The starting design was a 125-residue nanobody that sat against a largely helical surface of a DUF3853 family protein from Elizabethkingia. None of the binders described here was made or tested, so all structures and binding effects are predictions.

Target sequence: MSSIIVLTVEQLEELTENIVAKTLERISPKNDITEKHFKGMKGLAKALGCSVTKAQEIKNTGYLDDVLFVIGNRISGEVSNVKNEYQKNELIISKTIIKQKTVKAATKTA

Starting nanobody: EVQLVESGGGLVQPGGSLRLSCAASGFEFERMRMYWVRQAPGKGLEWVSEIKARNGETKYPQSVRGRFTISRDNAKNTLYLQMNSLRPEDTAVYYCAKKDPMGDGPNYDPRSLVRGQGTLVTVSS

The predicted pose of the binder on its target:
């Protein structure tokens, strides 16, 4: 099924930046780069050293949003940036996940 | 409990200006990307602006670029929207918003955000 995708100028700008970054990563020599990029939820889970399920919970808190890039329906980013941002926000992320699970439990039993 | 309370709406003539405020609590405001979204009468929700926490970078759709300015005061846990050169089509209920940790929707979909109750802006002669 073909569809027309309509993006705001801002969404197009972000998409263009992400495409350029992805293209440079693809064509760059990999032998002297010290930073790694990840792609998709499996990549994020690997970067954070956790399960895909846990990575999804962490992402959903919103506290990593500033270091994540969205290309279409896939996330990407720099491994060092997401690890650093996670460490900075680890306590509030954990509290948010616990609160989220408590709300889900209460809703299910209600 | 997350609370977002919008204020500053009202009746203004075309070409006028208005500044909206949003008092935030129940989350780490200074670490959260924030949004303004609006809903015109009989229409769906529309993304209006966003501001990053990390570096303060802002983004706007073409419909409001150059007229609206999002800003934040992390010391006061307050988000602002300065609206200049207002037009009748800007008439809407304006909401501040943040990521919904219960939702799976993409950030650009306003229905996947946690919003306050909103403040009405009416632009009319």
């Amino acid at each position: 099924m073909s569809s027309i995708i309509v993006l705001t100028v801002e969404q197009l700008e972000e998409l263009t930046e992400n495409i350029v970054a992805k293209t440079l990563e693809r064509i760059s020599p990999k032998n002297d780069i010290t930073e790694k990029h990840f792609k998709g939820m499996k990549g994020l889970a690997k970067a954070l050293g956790c399960s895909v399920t846990k990575a999804q919970e962490i992402k959903n808190t919103g506290y990593l949003d500033d270091v994540l890039f969205v290309i279409g329906n896939r996330i990407s980013g720099e491994v060092s940036n997401v690890k650093n941002e996670y460490q900075k926000n680890e306590l509030i992320i954990s509290k948010t996940i616990i609160k989220q699970k408590t709300v889900k439990a209460a809703t299910k039993t209600a | 409990e997350v609370q977002l309370v919008e204020s500053g709406g009202g009746l203004v003539q075309p070409g006028g200006s208005l500044r909206l405020s949003c008092a935030a609590s129940g989350f780490e405001f200074e670490r959260m990307r924030m949004y303004w979204v609006r809903q015109a009468p009989g229409k769906g929700l529309e993304w209006v602006s966003e501001i990053k926490a990390r570096n303060g970078e802002t983004k706007y759709p073409q419909s409001v670029r150059g007229r609206f300015t999002i800003s934040r005061d992390n010391a006061k846990n307050t988000l602002y929207l300065q609206m200049n050169s207002l037009r009748p089509e800007d008439t809407a209920v304006y909401y501040c918003a943040k990521k919904d940790p219960m939702g799976d929707g993409p950030n650009y979909d306003p229905r996947s955000l946690v919003r306050g109750q909103g403040t009405l802006v009416t632009v009319s002669s």

Residues are numbered sequentially along each chain, not by an antibody scheme. In the binder's CDR1, Glu28, Arg31 and Met32 gathered around target Tyr63, while Arg33 hydrogen-bonded to the backbone of target Asp65 and formed a salt bridge with Asp66. CDR2 met the same Asp66 through Lys52 and the backbones of Ala53 and Arg54. In CDR3, Lys99 rested against target Asn60 and Gly62, and Pro101 and Met102 lay along the target helix bearing Thr96 and Gln100.

The first mutant changed binder Phe27 to Trp, Arg33 to Asn and Lys59 to Arg. It ranked far lower than the start and could not be placed reliably on the target. Phe27 and Lys59 had made only glancing contacts, whereas Arg33 had engaged target Asp65 and Asp66. The shorter, neutral Asn cannot form a salt bridge, which made it a plausible cause, though it was not tried alone.

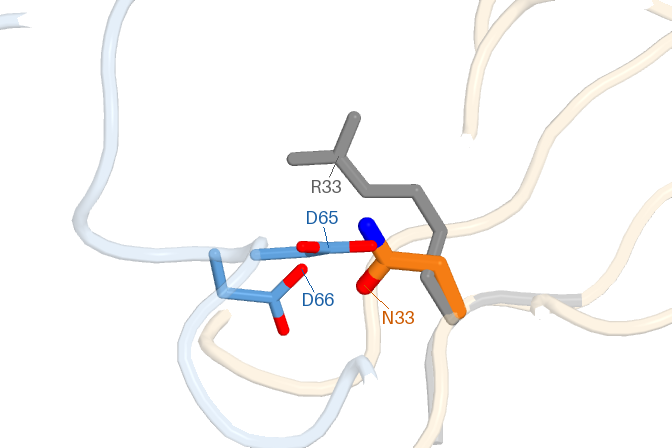
Binder Arg33 to Asn, overlaid on the earlier pose, with the old side chain gray, the new one orange, and target Asp65 and Asp66 blue. In every panel, a dashed line is a polar contact in that particular model; the description keeps to bonds found in a majority of the models.

Changing binder Arg33 to Tyr, Lys52 to Leu and Gly103 to Ile gave a mutant predicted to bind far worse than the start. No dependable complex emerged. Arg33 and Lys52 had both placed positive charge beside target Asp66, and neutral replacements may have left that acidic patch poorly matched.

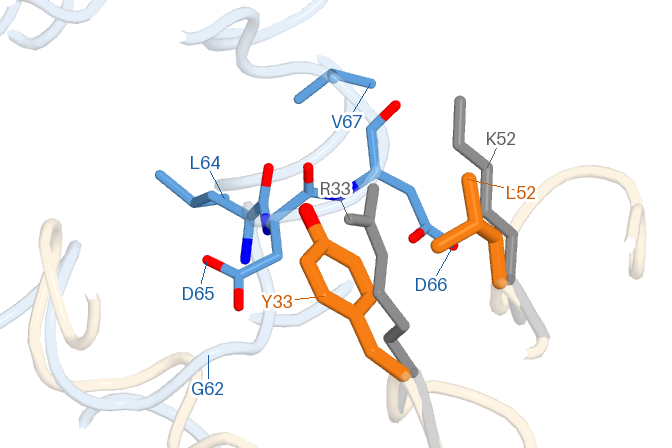
Binder Arg33 to Tyr and Lys52 to Leu, overlaid on the earlier pose near target Asp65, Asp66 and Val67.

With binder Arg54 to Tyr and Lys59 to Arg, the modelled interface deteriorated sharply, and the start remained the best design so far. Arg54 had lain against target Asp66 and Val67, and Lys59 had grazed target Glu14. Because the mutant's position was uncertain, the contacts could not show which substitution mattered.

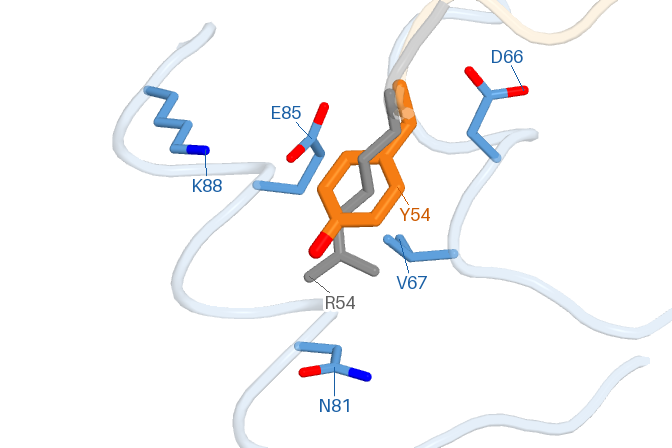
Binder Arg54 to Tyr near target Asp66, Val67 and Glu85.

The next mutant combined binder Glu28 to Ile with Arg54 to Leu, and it ranked higher than the start. Ile28 kept the backbone hydrogen bond to target Tyr63 and the packing against Tyr63 and Ile92, neighbours that plausibly suit a hydrocarbon better than a carboxylate. Leu54 kept the backbone bond to target Asp66 and exchanged contact with Val67 for Glu85. Binder Trp47, in the framework, lost its contact with target Glu10. Both substitutions were carried forward.

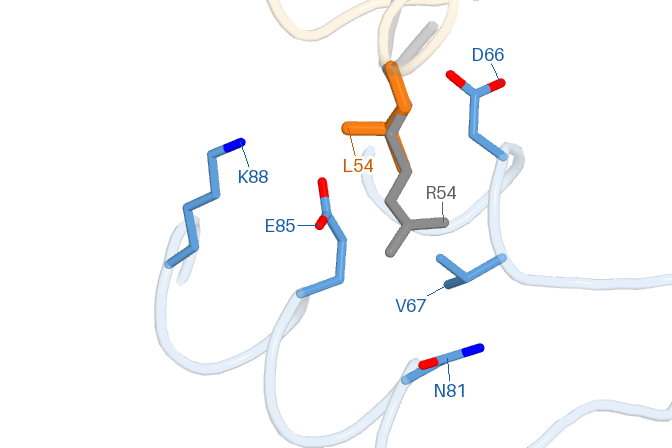
Binder Arg54 to Leu near target Asp66, Val67 and Glu85.

On that background, binder Arg31 to Gln was predicted to bind far worse. Arg31 had rested against target Tyr63 and Lys88 and hydrogen-bonded to Asn89 and the Lys88 backbone. With Gln, the nanobody had no well-defined placement. Gln can still donate hydrogen bonds, so this single substitution suggested a need for greater reach, positive charge or both.

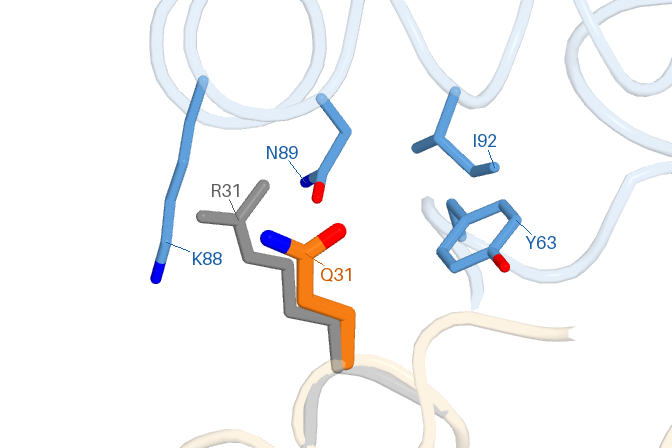
Binder Arg31 to Gln, overlaid on the earlier pose beside target Tyr63, Lys88, Asn89 and Ile92.

A mutant carrying binder Arg33 to Lys, Ala53 to His and Leu54 to Thr ranked far below the best design so far. Its binding mode was unresolved. Each replaced residue had contacted target Asp66. Lys preserves charge but lacks the flat, hydrogen-bonding guanidinium group of Arg, although the CDR2 substitutions could equally have disturbed this site.

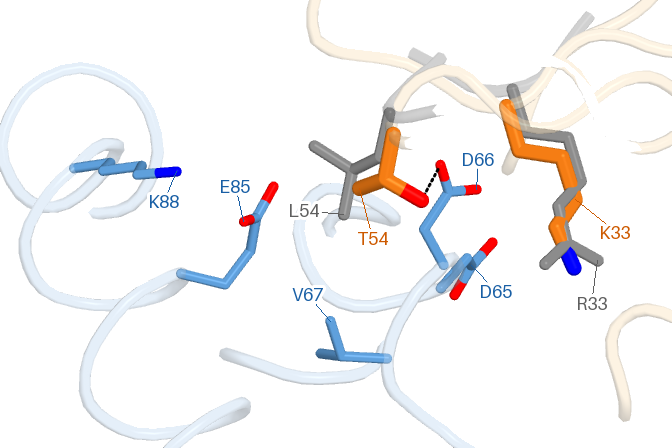
Binder Leu54 to Thr and Arg33 to Lys near target Asp65, Asp66 and Glu85.

The modelled interface improved when binder Gly103 was changed to Gln. Both residues only brushed target Asn60, but the neighbouring binder Asp104 gained a contact with target Gln56. Gly allows an unusually flexible backbone, so replacing it may have favored a useful shape of CDR3. Gln103 joined Ile28 and Leu54 in the best design so far.

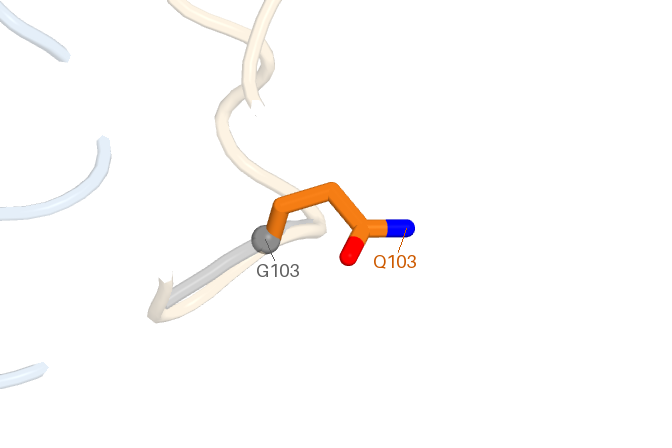
Binder Gly103 to Gln, with the earlier binder overlaid on the new pose.

Binder Phe27 to Leu together with Gln103 to Lys ranked far lower. The old residues had been at the margins, Phe27 by target Tyr63 and Gln103 by target Asn60, yet the mutant could not be positioned with confidence. Such light contacts did not explain so large an effect.

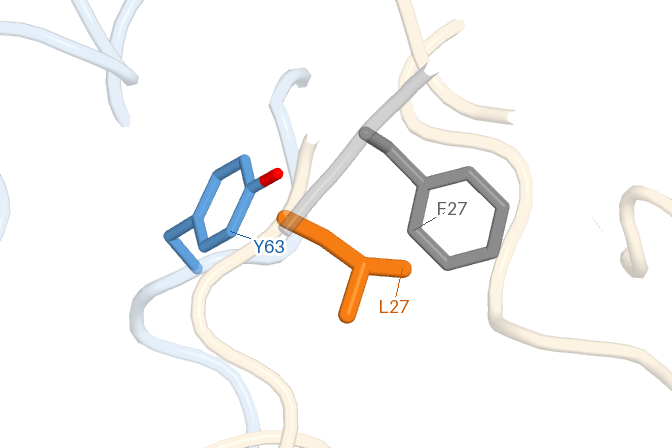
Binder Phe27 to Leu beside target Tyr63.

Changing binder Ile28 to Leu left the ranking essentially unchanged. Leu made the same backbone bond to target Tyr63 and lay against Tyr63 and Ile92, although binder Arg31 lost touch with target Lys88. The site appeared to accept either branching pattern in a hydrophobic side chain. Ile28 was retained.

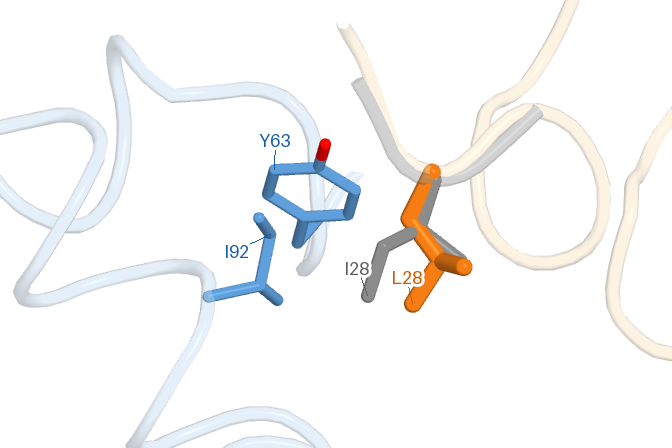
Binder Ile28 to Leu beside target Tyr63 and Ile92.

Binder Arg31 to Asp, Pro101 to Asn and Tyr108 to Leu came next, and the modelled interface deteriorated greatly. No convincing arrangement was found. Arg31 had reached target Tyr63 and Lys88, Pro101 had leaned on target Thr96, and Tyr108 had skimmed target Gly72. A short acidic residue at position 31 might have failed for the same reasons as Gln, but losing the rigid proline could also have loosened CDR3.

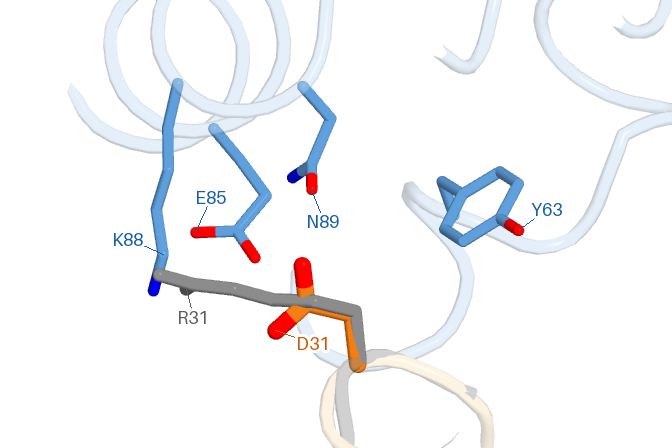
Binder Arg31 to Asp, overlaid on the earlier pose near target Tyr63, Glu85, Lys88 and Asn89.

The mutant with binder Ala53 to Val and Lys99 to Val was predicted to bind much worse. Ala53 had bonded through its backbone to target Asp66, and Lys99 had stretched across target Asn60 and Gly62. The new pose was too uncertain to compare. Val branches close to the backbone and has little reach, so it might have crowded the first site or fallen short at the second.

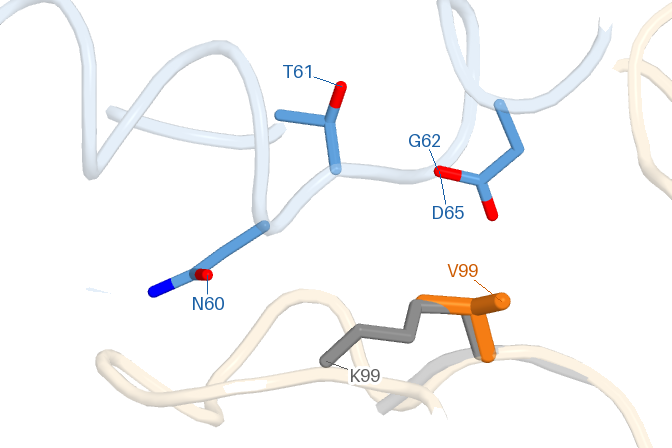
Binder Lys99 to Val, overlaid on the earlier pose near target Asn60, Thr61, Gly62 and Asp65.

Together, binder Arg33 to Ala, Leu54 to Tyr and Tyr108 to Ser ranked far lower than the best design so far. Here the new contacts could be read. Ala33 scarcely reached target Asp65, and both the hydrogen bond to that residue and the salt bridge to Asp66 were gone. Tyr54 preserved the contacts of Leu, while Ser108 made no consistent contact. This pointed to the loss of Arg33, without isolating it.

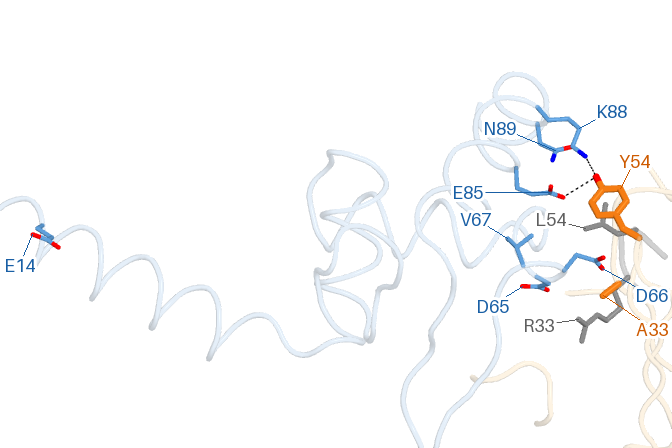
Binder Leu54 to Tyr and Arg33 to Ala near target Asp65, Asp66 and Glu85.

Returning binder Leu54 to Arg made no appreciable difference to predicted binding. The backbone bond to target Asp66 persisted, and the side chain moved from target Glu85 back to Val67. Since Arg and Leu performed alike here, the earlier gain from the paired substitutions probably owed more to Ile28. Leu54 stayed in place.

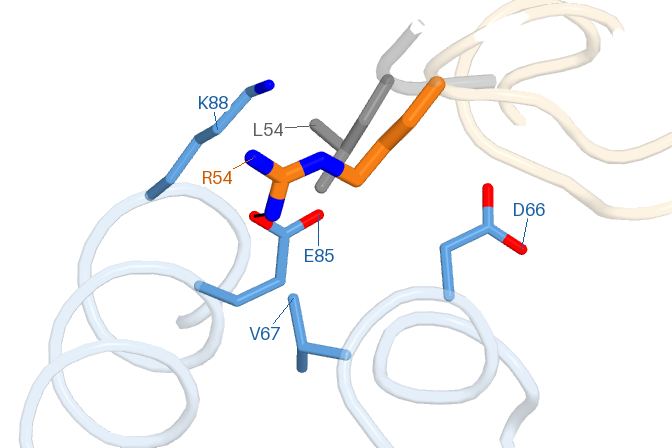
Binder Leu54 to Arg near target Asp66, Val67, Glu85 and Lys88.

A mutant with binder Ile28 to Leu, Arg31 to Lys and Arg111 to Lys ranked about level with the best design so far and was not adopted. Leu28 again matched the contacts of Ile, and position 111 had no lasting contact in either form. Lys31 still lay against target Tyr63, though no longer against Lys88. Set beside Gln and Asp, its tolerance supported a preference for a long, positively charged side chain.

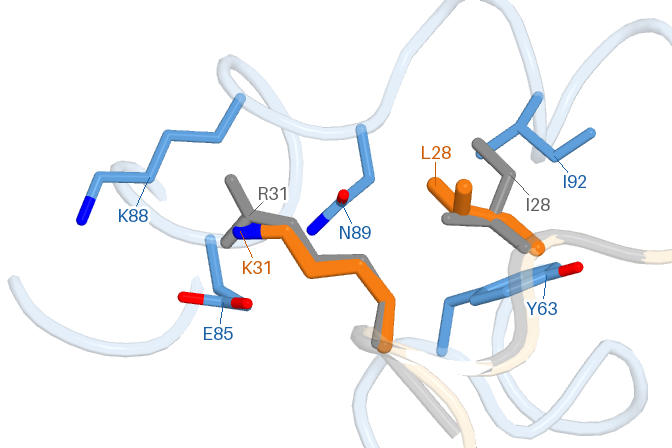
Binder Arg31 to Lys and Ile28 to Leu near target Tyr63, Lys88 and Ile92.

With binder Ala53 to Tyr, Leu54 to His and Met102 to Ser, the modelled interface improved. Ala53 had offered only a backbone bond to target Asp66. Tyr kept it, packed against Asp66, and added hydrogen bonds to target Glu85 and the backbones of Tyr63 and Asp66. His54 also hydrogen-bonded to target Glu85, where Leu had merely rested. Ser102 kept contact with target Gln100 but lost Lys104. The richer polar network in CDR2 was a likely explanation, although no single substitution could be credited. All three were carried forward.

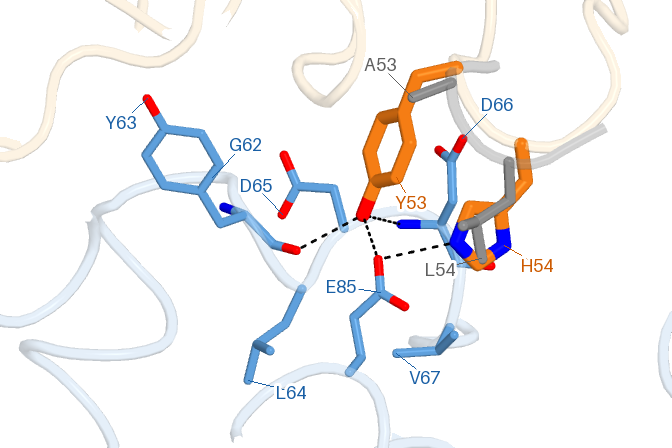
Binder Ala53 to Tyr and Leu54 to His near target Tyr63, Asp66 and Glu85.

Changing binder His54 to Leu and Lys99 to Gln in that design gave a mutant predicted to bind far worse. It had no trustworthy placement. Leu could not reproduce the hydrogen bond from His54 to target Glu85, and Gln shortened and neutralized the side chain beside target Asn60 and Gly62. Leu54 had been tolerated earlier, whereas both mutants lacking Lys99 fared badly. Suspicion therefore fell on position 99, though Leu might behave differently beside Tyr53.

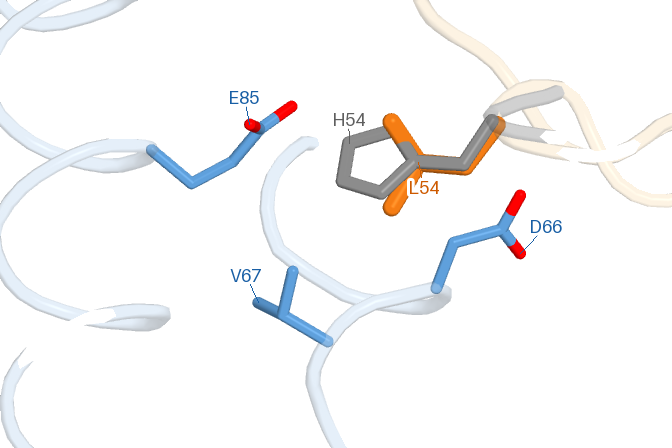
Binder His54 to Leu near target Asp66, Val67 and Glu85.

The best design overall carried Glu28 to Ile, Ala53 to Tyr, Arg54 to His, Met102 to Ser and Gly103 to Gln. It ranked far higher than the start, and its interface was predicted with confidence.

Final nanobody: EVQLVESGGGLVQPGGSLRLSCAASGFIFERMRMYWVRQAPGKGLEWVSEIKYHNGETKYPQSVRGRFTISRDNAKNTLYLQMNSLRPEDTAVYYCAKKDPSQDGPNYDPRSLVRGQGTLVTVSS

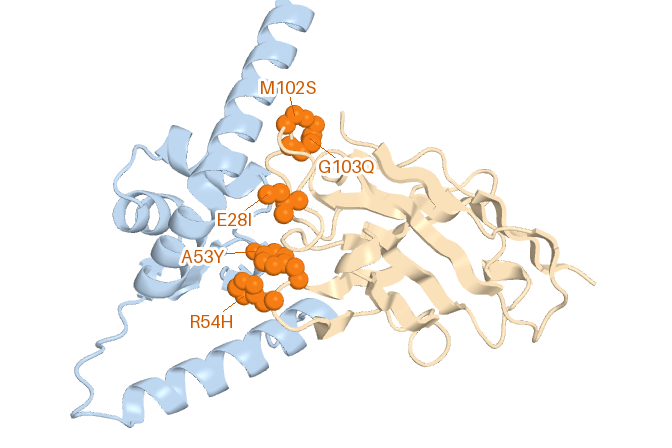
The whole final complex, with the target pale blue, the binder pale orange and the side chains that differ from the start as orange spheres.

The predictions favored a binder that surrounded target Tyr63 and supplied polar partners for the acidic Asp65, Asp66 and Glu85. Around Tyr63, this meant hydrophobic Ile or Leu at binder position 28 and long, basic Arg or Lys at 31, alongside Met32, which was never varied. At the acidic patch, it meant Arg33 for the salt bridge, with Lys52 nearby and the backbones of 53 and 54 bonded to target Asp66. Tyr53 and His54, both able to hydrogen-bond to target Glu85, belonged to the highest-ranked combination. In CDR3, the predictions favored keeping Lys99 and placing Gln rather than Gly at 103.

The clearest substitution to avoid was binder Arg31 to Gln, which was damaging by itself. Every mutant that replaced binder Arg33 or Lys99 also ranked far lower, as did those that altered the lightly contacting Phe27, Lys59 or Tyr108. Those substitutions always came with others, so the predictions favored leaving these residues alone without establishing the cost of each.